A leucine on one of the target's helices, flanked by two isoleucines, is the landmark of this site. The target is an SCP2 sterol-binding domain-containing protein from a Hydrogenedentes bacterium, and the binder is a helical minibinder of 84 residues. Every structure and binding effect here is inferred by computation, not observed.

Target: MTSSVGEFLDLLPRSIDPAMSANVSAVFQFVEERNDGVAVWSVTIADGAVDVARGRGANSDIALTASREAWSAMLSGELDAREAILIGKLKLEGDVTLVMQLQRIFRL

Starting binder: HKSKKELLKDFIFQKPNLLKLFHSMYLVIQKKSGGKATEEEAKKELKEDVKLALDFLGYGELLDDEFLDSVVDTFYDKYIKPNQ

In silico complex, binder last:
Amino acid sequence: MTSSVGEFLDLLPRSIDPAMSANVSAVFQFVEERNDGVAVWSVTIADGAVDVARGRGANSDIALTASREAWSAMLSGELDAREAILIGKLKLEGDVTLVMQLQRIFRL
Amino acid sequence: HKSKKELLKDFIFQKPNLLKLFHSMYLVIQKKSGGKATEEEAKKELKEDVKLALDFLGYGELLDDEFLDSVVDTFYDKYIKPNQ
Repeated sequence: MTSSVGEFLDLLPRSIDPAMSANVSAVFQFVEERNDGVAVWSVTIADGAVDVARGRGANSDIALTASREAWSAMLSGELDAREAILIGKLKLEGDVTLVMQLQRIFRL
Repeated sequence: HKSKKELLKDFIFQKPNLLKLFHSMYLVIQKKSGGKATEEEAKKELKEDVKLALDFLGYGELLDDEFLDSVVDTFYDKYIKPNQ
């Protein structure tokens, strides 16, 4: 029931180091696939400020899609995100230049 | 007797999830250009994005210009050119 990615993102604005986000200006979409649909969070990062909103925004620069189970495994460290990409448990769509930001900001 | 680079290239083209990622990169390149990127311009930008992705995935020590050109040329010829 409770989404581990949703909990992680809800805490992100308070827990992020502004230095880690200072030179990033982008919109990330986190998509959690569920049996009964999807849940989406839009994370806007602009010059050290981070805003998290539920739902799809108008645009995104990169979308990250995984099942609830895959999100939980990645955030707990049980599943390596790079392996998840290769085996199809984490799907990336959009601007690849933002790939390096995933580890620095989102601890994936 | 395949080299490590030849094995990596075979691996890349056997992984639908990597090919989908490369295709997403191409779509972004064309969106940024308004659909006006030439084949040569698109390949040049795609090479940098492919390099970044493969380095992120842990294959950085195998990546030189000749290898990256080979991967990008093959990807473009098989997946981009036929659909244009």

That leucine is the target's Leu86. The binder approaches it and the neighboring surface mainly with helices 2 and 3. Each round mutates the running best, initially the starting design.

## Round 1: Position 17

What happens when the binder's Asn17, in helix 2, mutates to Leu?

Result: Computed binding goes down. Asn17 hydrogen bonds to the backbone of target Leu86, and the variant has no reliable pose. Leucine's side chain cannot form that bond, which probably explains the drop.

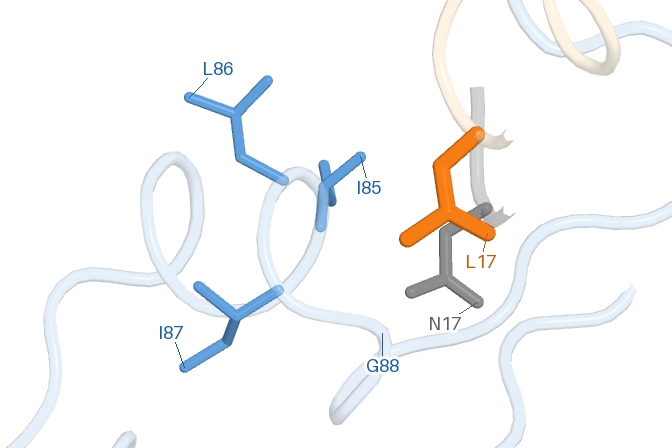
Asn17 to Leu beside target Ile85, Leu86, Ile87 and Gly88, with the old side chain gray, the new one orange and target residues blue. In every panel, a dashed line is a polar contact in that particular model; only those that persist from model to model count as bonds in the text.

## Round 2: Positions 11 and 18

How does the binder fare with Phe11 to His in helix 1 and Leu18 to Glu in helix 2?

Result: It ranks far lower. Both original residues pack against target Leu86, and no dependable complex emerges without them. Polar replacements plausibly make a poor cover for a leucine, though their separate effects are unknown.

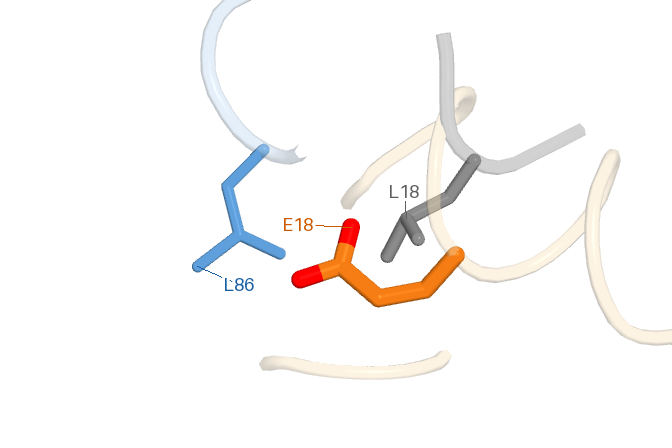
Leu18 to Glu near target Leu86.

## Round 3: Position 25

What about Met25 to Tyr, further along helix 2?

Result: The calculation strongly disfavors it. Met25 rests on target Val96, whereas the tyrosine variant finds no convincing placement. A rigid ring may not fit where a flexible chain does.

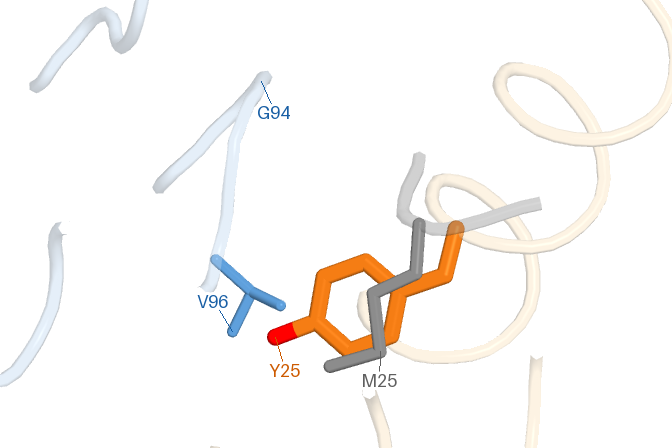
Met25 to Tyr near target Gly94 and Val96.

## Round 4: Position 57

What does Leu57 to Pro do in helix 3?

Result: This is a much poorer predicted binder. Leu57 lies against target Arg82, and with proline the pose becomes uncertain. Proline offers less reach and lacks a backbone NH, so it may disturb both packing and helix.

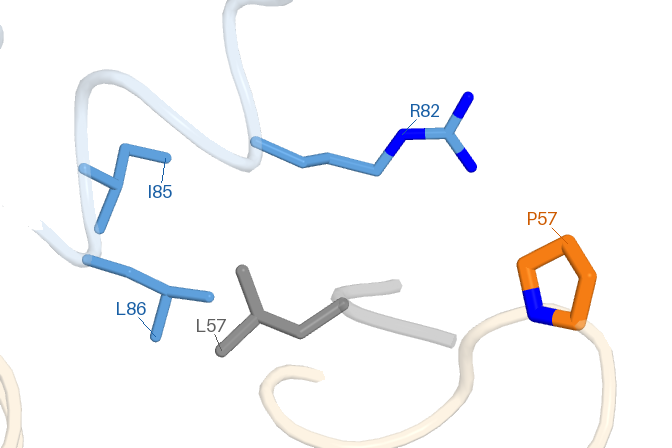
Leu57 to Pro, overlaid on the earlier pose, with target Arg82, Ile85 and Leu86.

## Round 5: Positions 14, 21 and 52

Suppose we combine Gln14 to Ser in helix 1, Leu21 to Tyr in helix 2 and Leu52 to Gln in helix 3?

Result: Computed binding falls sharply. Gln14 has no stable target contact, but Leu21 packs on the target's Leu92 and Val96, and Leu52 on its Thr97 and Met100. The variant has no trustworthy pose, perhaps because two fitted contacts change at once.

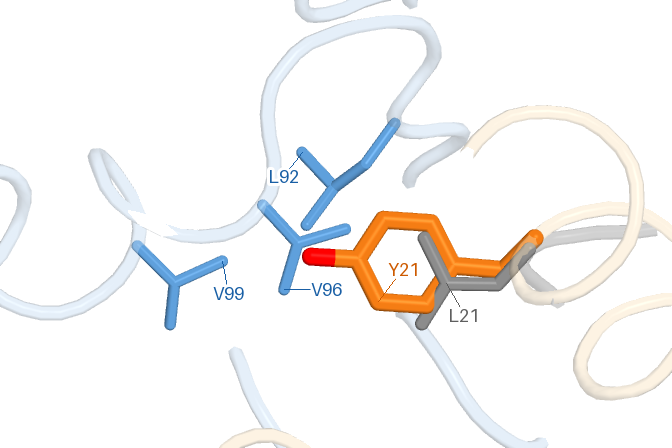
Leu21 to Tyr, overlaid on the earlier pose, with target Leu92, Val96 and Val99.

## Round 6: Positions 21, 53 and 57

Where do Leu21 to Gln, Ala53 to Lys and Leu57 to Val leave the design?

Result: It ranks far below the running best, with no clear binding arrangement. Glutamine brings a polar group toward target Leu92 and Val96, and valine has less reach toward Arg82. Ala53, in helix 3, has no consistent contact, but lysine adds bulk and charge there. Any of these could contribute.

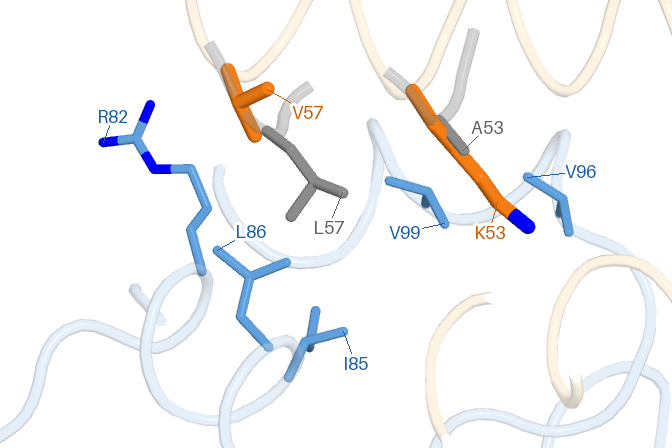
Leu57 to Val and Ala53 to Lys, overlaid on the earlier pose, with target Arg82, Ile85, Leu86, Val96 and Val99.

## Round 7: Positions 24, 52 and 59

What follows from Ser24 to Glu in helix 2, Leu52 to Tyr, and Tyr59 to Asp in a loop?

Result: The variant is a poorer predicted binder, and its pose is unresolved. Ser24 only grazes target Leu92, Glu93 and Gly94, as Tyr59 does Leu86. A new negative charge near Glu93, or a ring crowding Thr97 and Met100, might be responsible.

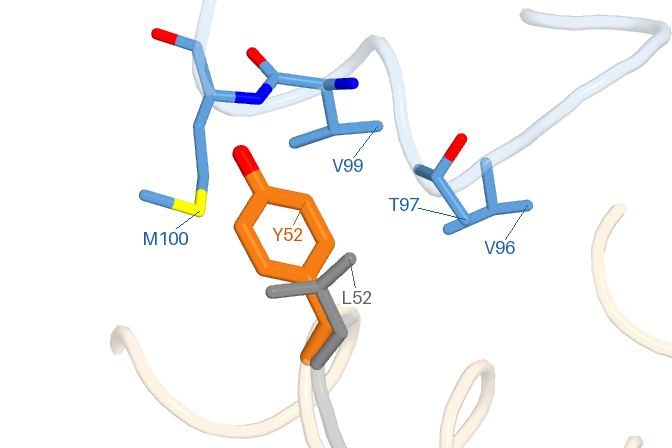
Leu52 to Tyr, overlaid on the earlier pose, with target Val96, Thr97, Val99 and Met100.

## Round 8: Positions 53 and 57

How does helix 3 respond to Ala53 to Gly with Leu57 to Lys?

Result: The pair is heavily disfavored by the calculation, and no reliable complex forms. Lysine would put a positive charge where leucine meets target Arg82, also positive. Glycine may additionally loosen the helix.

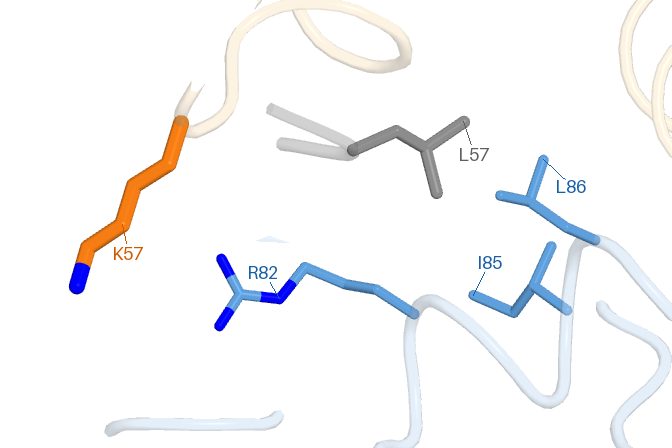
Leu57 to Lys, overlaid on the earlier pose, with target Arg82, Ile85 and Leu86.

## Round 9: Positions 49 and 56

What do we get from Asp49 to Pro and Phe56 to Glu, both in helix 3?

Result: The design ranks lower. Phe56 packs on target Arg82 and Val99. Glu56 keeps Arg82, adds a backbone hydrogen bond with it, and packs and hydrogen bonds with Gln103, but loses Val99. Position 49 shifts its faint contact from Thr97 to Val96. The new bonds apparently fail to offset the missing ring, a proline in the helix, or both.

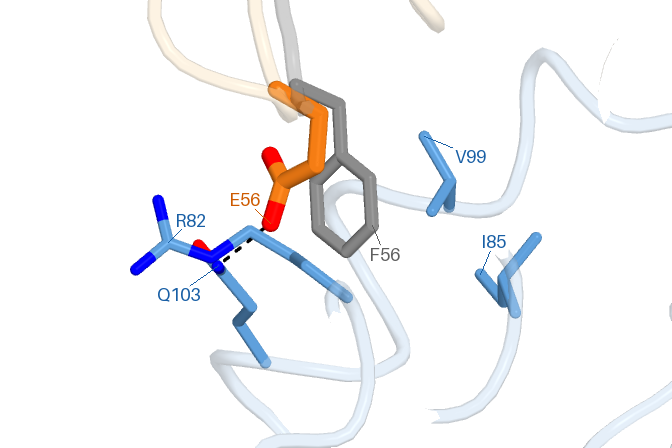
Phe56 to Glu with target Arg82, Ile85, Val99 and Gln103.

## Round 10: Positions 21, 32 and 52

What if Leu21 to Ser and Leu52 to Ala accompany Lys32 to Phe in helix 2?

Result: Computed binding drops steeply, leaving no credible pose. Serine and alanine likely leave gaps over the target's Leu92, Val96, Thr97 and Met100. Lys32 only brushes Asp95 in the running best, and its share is unclear.

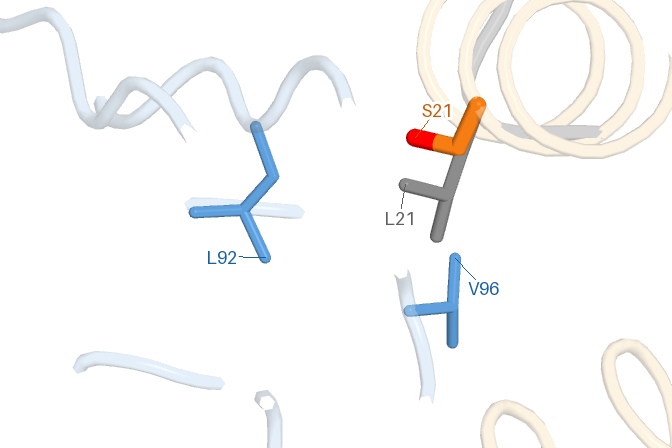
Leu21 to Ser, overlaid on the earlier pose, with target Leu92 and Val96.

## Round 11: Positions 24, 32 and 52

How do Ser24 to Lys, Lys32 to Gln and Leu52 to Arg compare?

Result: Together they make a far poorer predicted binder, without a settled pose. Ser24 and Lys32 touch the target only lightly, so a long, charged arginine against its Thr97 and Met100 is a reasonable but unproven suspect.

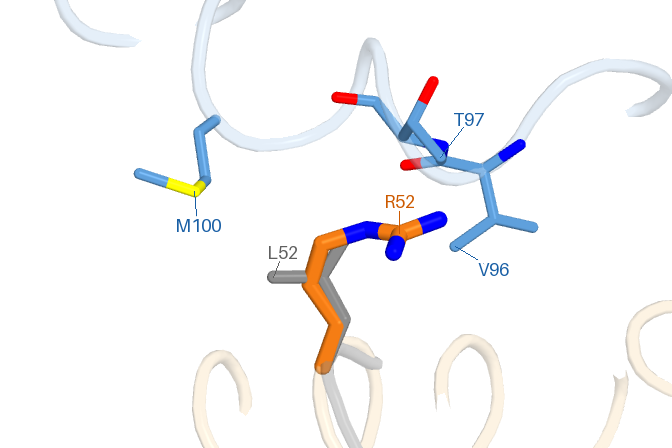
Leu52 to Arg, overlaid on the earlier pose, with target Val96, Thr97 and Met100.

## Round 12: Position 56

What difference does Phe56 to Tyr make?

Result: Computed binding goes up greatly, and this becomes the running best. The ring stays on target Arg82 and trades Val99 for Met100, Gln103 and Leu108. Tyrosine probably suits this partly polar patch because it keeps an aromatic face while adding a polar tip. As the only mutation, it earns the credit.

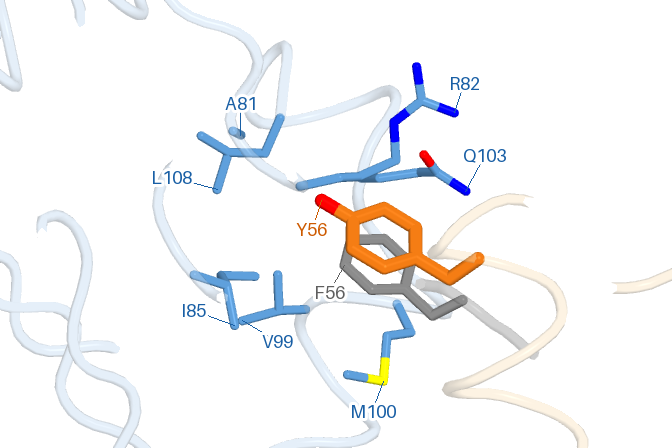
Phe56 to Tyr with target Arg82, Val99, Met100, Gln103 and Leu108.

## Round 13: Positions 49, 52 and 53

With Tyr56 in place, what comes of Asp49 to Leu, Leu52 to Ile and Ala53 to Ser?

Result: The calculation disfavors them. Position 49 moves from target Thr97 to Val96. Ile52 keeps Thr97 but loses Met100 and Gln101, and Ser53 gives up alanine's contact with Met100, merely skimming Val96. Binder Asn17 also loses its bond to Leu86. These losses seem to outweigh new packing elsewhere, such as binder Leu57 on Ile85.

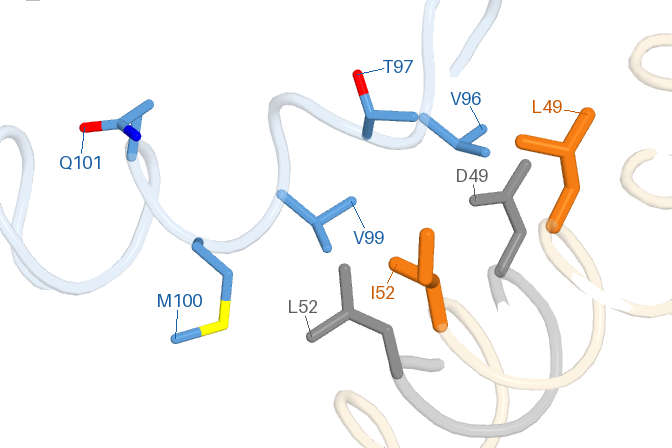
Leu52 to Ile and Asp49 to Leu with target Val96, Thr97, Met100 and Gln101.

## Round 14: Positions 49 and 52

And Asp49 to Ala with Leu52 to Asn?

Result: This variant ranks higher, and both mutations carry forward. Ala49 packs on target Val96 in place of Thr97. Asn52 loses Gln101 but retains Thr97 and Met100, adding a hydrogen bond to the Thr97 backbone. Binder Ser24 gains one to the Gly94 backbone, while Tyr56 leaves Met100. The new bonds may help, but neither mutation is tested alone.

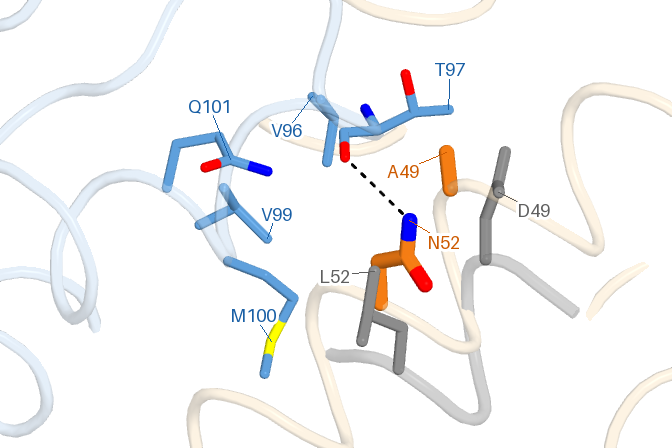
Leu52 to Asn and Asp49 to Ala with target Val96, Thr97, Met100 and Gln101.

## Round 15: Positions 17, 21 and 52

What is the effect of Asn17 to His, Leu21 to Met and Asn52 to Leu?

Result: They yield a better predicted binder, the new running best. Where Asn17 bonds to the backbone of target Leu86, His17 bonds to that of Ile85, Leu86 and Gly88, and packs on Ile87 and Gly88. Met21 preserves the packing on Leu92 and Val96. Leu52 keeps Thr97 and Met100 without the hydrogen bond. Histidine's wider grip is an appealing explanation, consistent with round 1, though the credit cannot be divided.

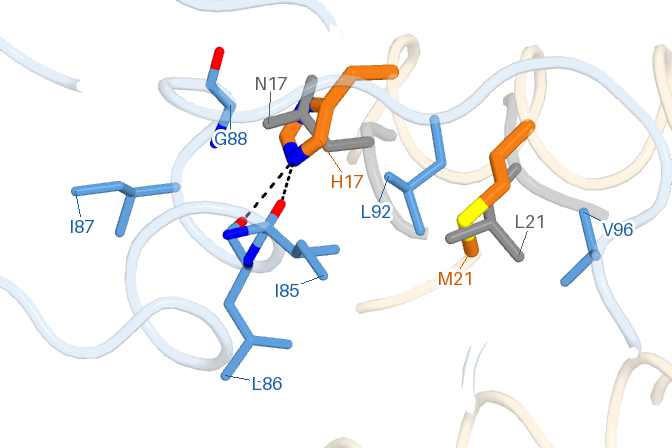
Asn17 to His and Leu21 to Met with target Ile85, Leu86, Ile87, Gly88, Leu92 and Val96.

## Round 16: Positions 28, 32 and 49

How do Val28 to Arg in helix 2, Lys32 to Phe and Ala49 to His work out?

Result: The design ranks much lower. Arg28 keeps valine's contacts with target Gly94 and Asp95 and adds a salt bridge to Asp61, while His49 packs on Thr97. However, Lys32 forms a salt bridge with Asp95 in the running best, and Phe32 has no lasting contact. Binder Met25 also loses Asp95, and Tyr56 loses Leu102. Together these losses may outweigh the new bridge.

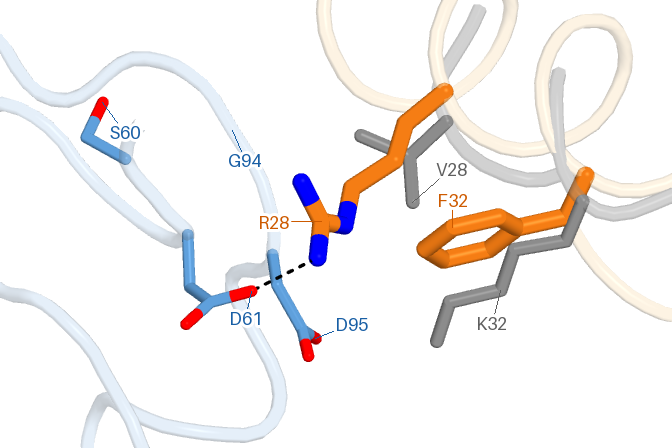
Val28 to Arg and Lys32 to Phe with target Ser60, Asp61, Gly94 and Asp95.

## What does this target want?

The overall best is the round 15 design, a far better predicted binder than the start, with a confidently modelled interface. It carries Asn17 to His, Leu21 to Met, Asp49 to Ala and Phe56 to Tyr, with Leu52 restored.

Final binder: HKSKKELLKDFIFQKPHLLKMFHSMYLVIQKKSGGKATEEEAKKELKEAVKLALDYLGYGELLDDEFLDSVVDTFYDKYIKPNQ

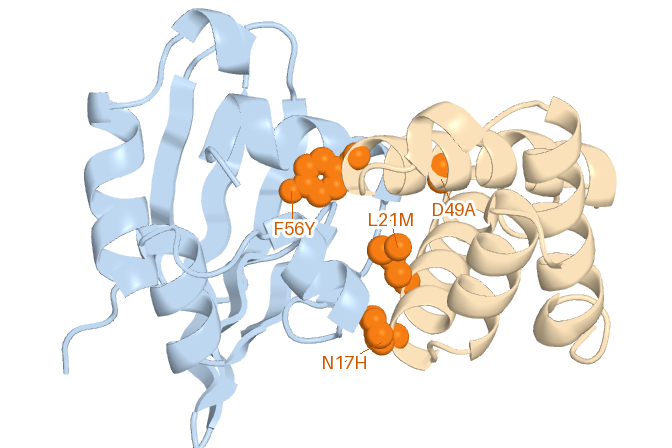
The final complex, with the target pale blue, the binder pale orange and side chains that differ from the start as orange spheres.

The predictions favor tyrosine at binder position 56, which in the final model packs on target Arg82, Ile85, Val99 and Leu102 and hydrogen bonds to the Leu108 backbone. At 17 they favor a hydrogen-bonding side chain, such as histidine, facing the backbone around Leu86.

They also favor keeping nonpolar cover: binder Phe11, Leu18 and Leu57 around target Leu86, and Met or Leu at 21 with Met25 over Val96. Position 52 takes Leu or Asn against Thr97 and Met100. Along the target's loop, the best model has Ser24 bonding to Gly94 and Lys32 pairing with Asp95.

The clearest things to avoid, by calculation, are Leu at 17, Tyr at 25 and Pro at 57. Polar replacements at 11, 18 and 21, and charges at 52, 56 and 57, also appear only in lower-ranked designs, but always alongside other mutations, so those warnings are less certain.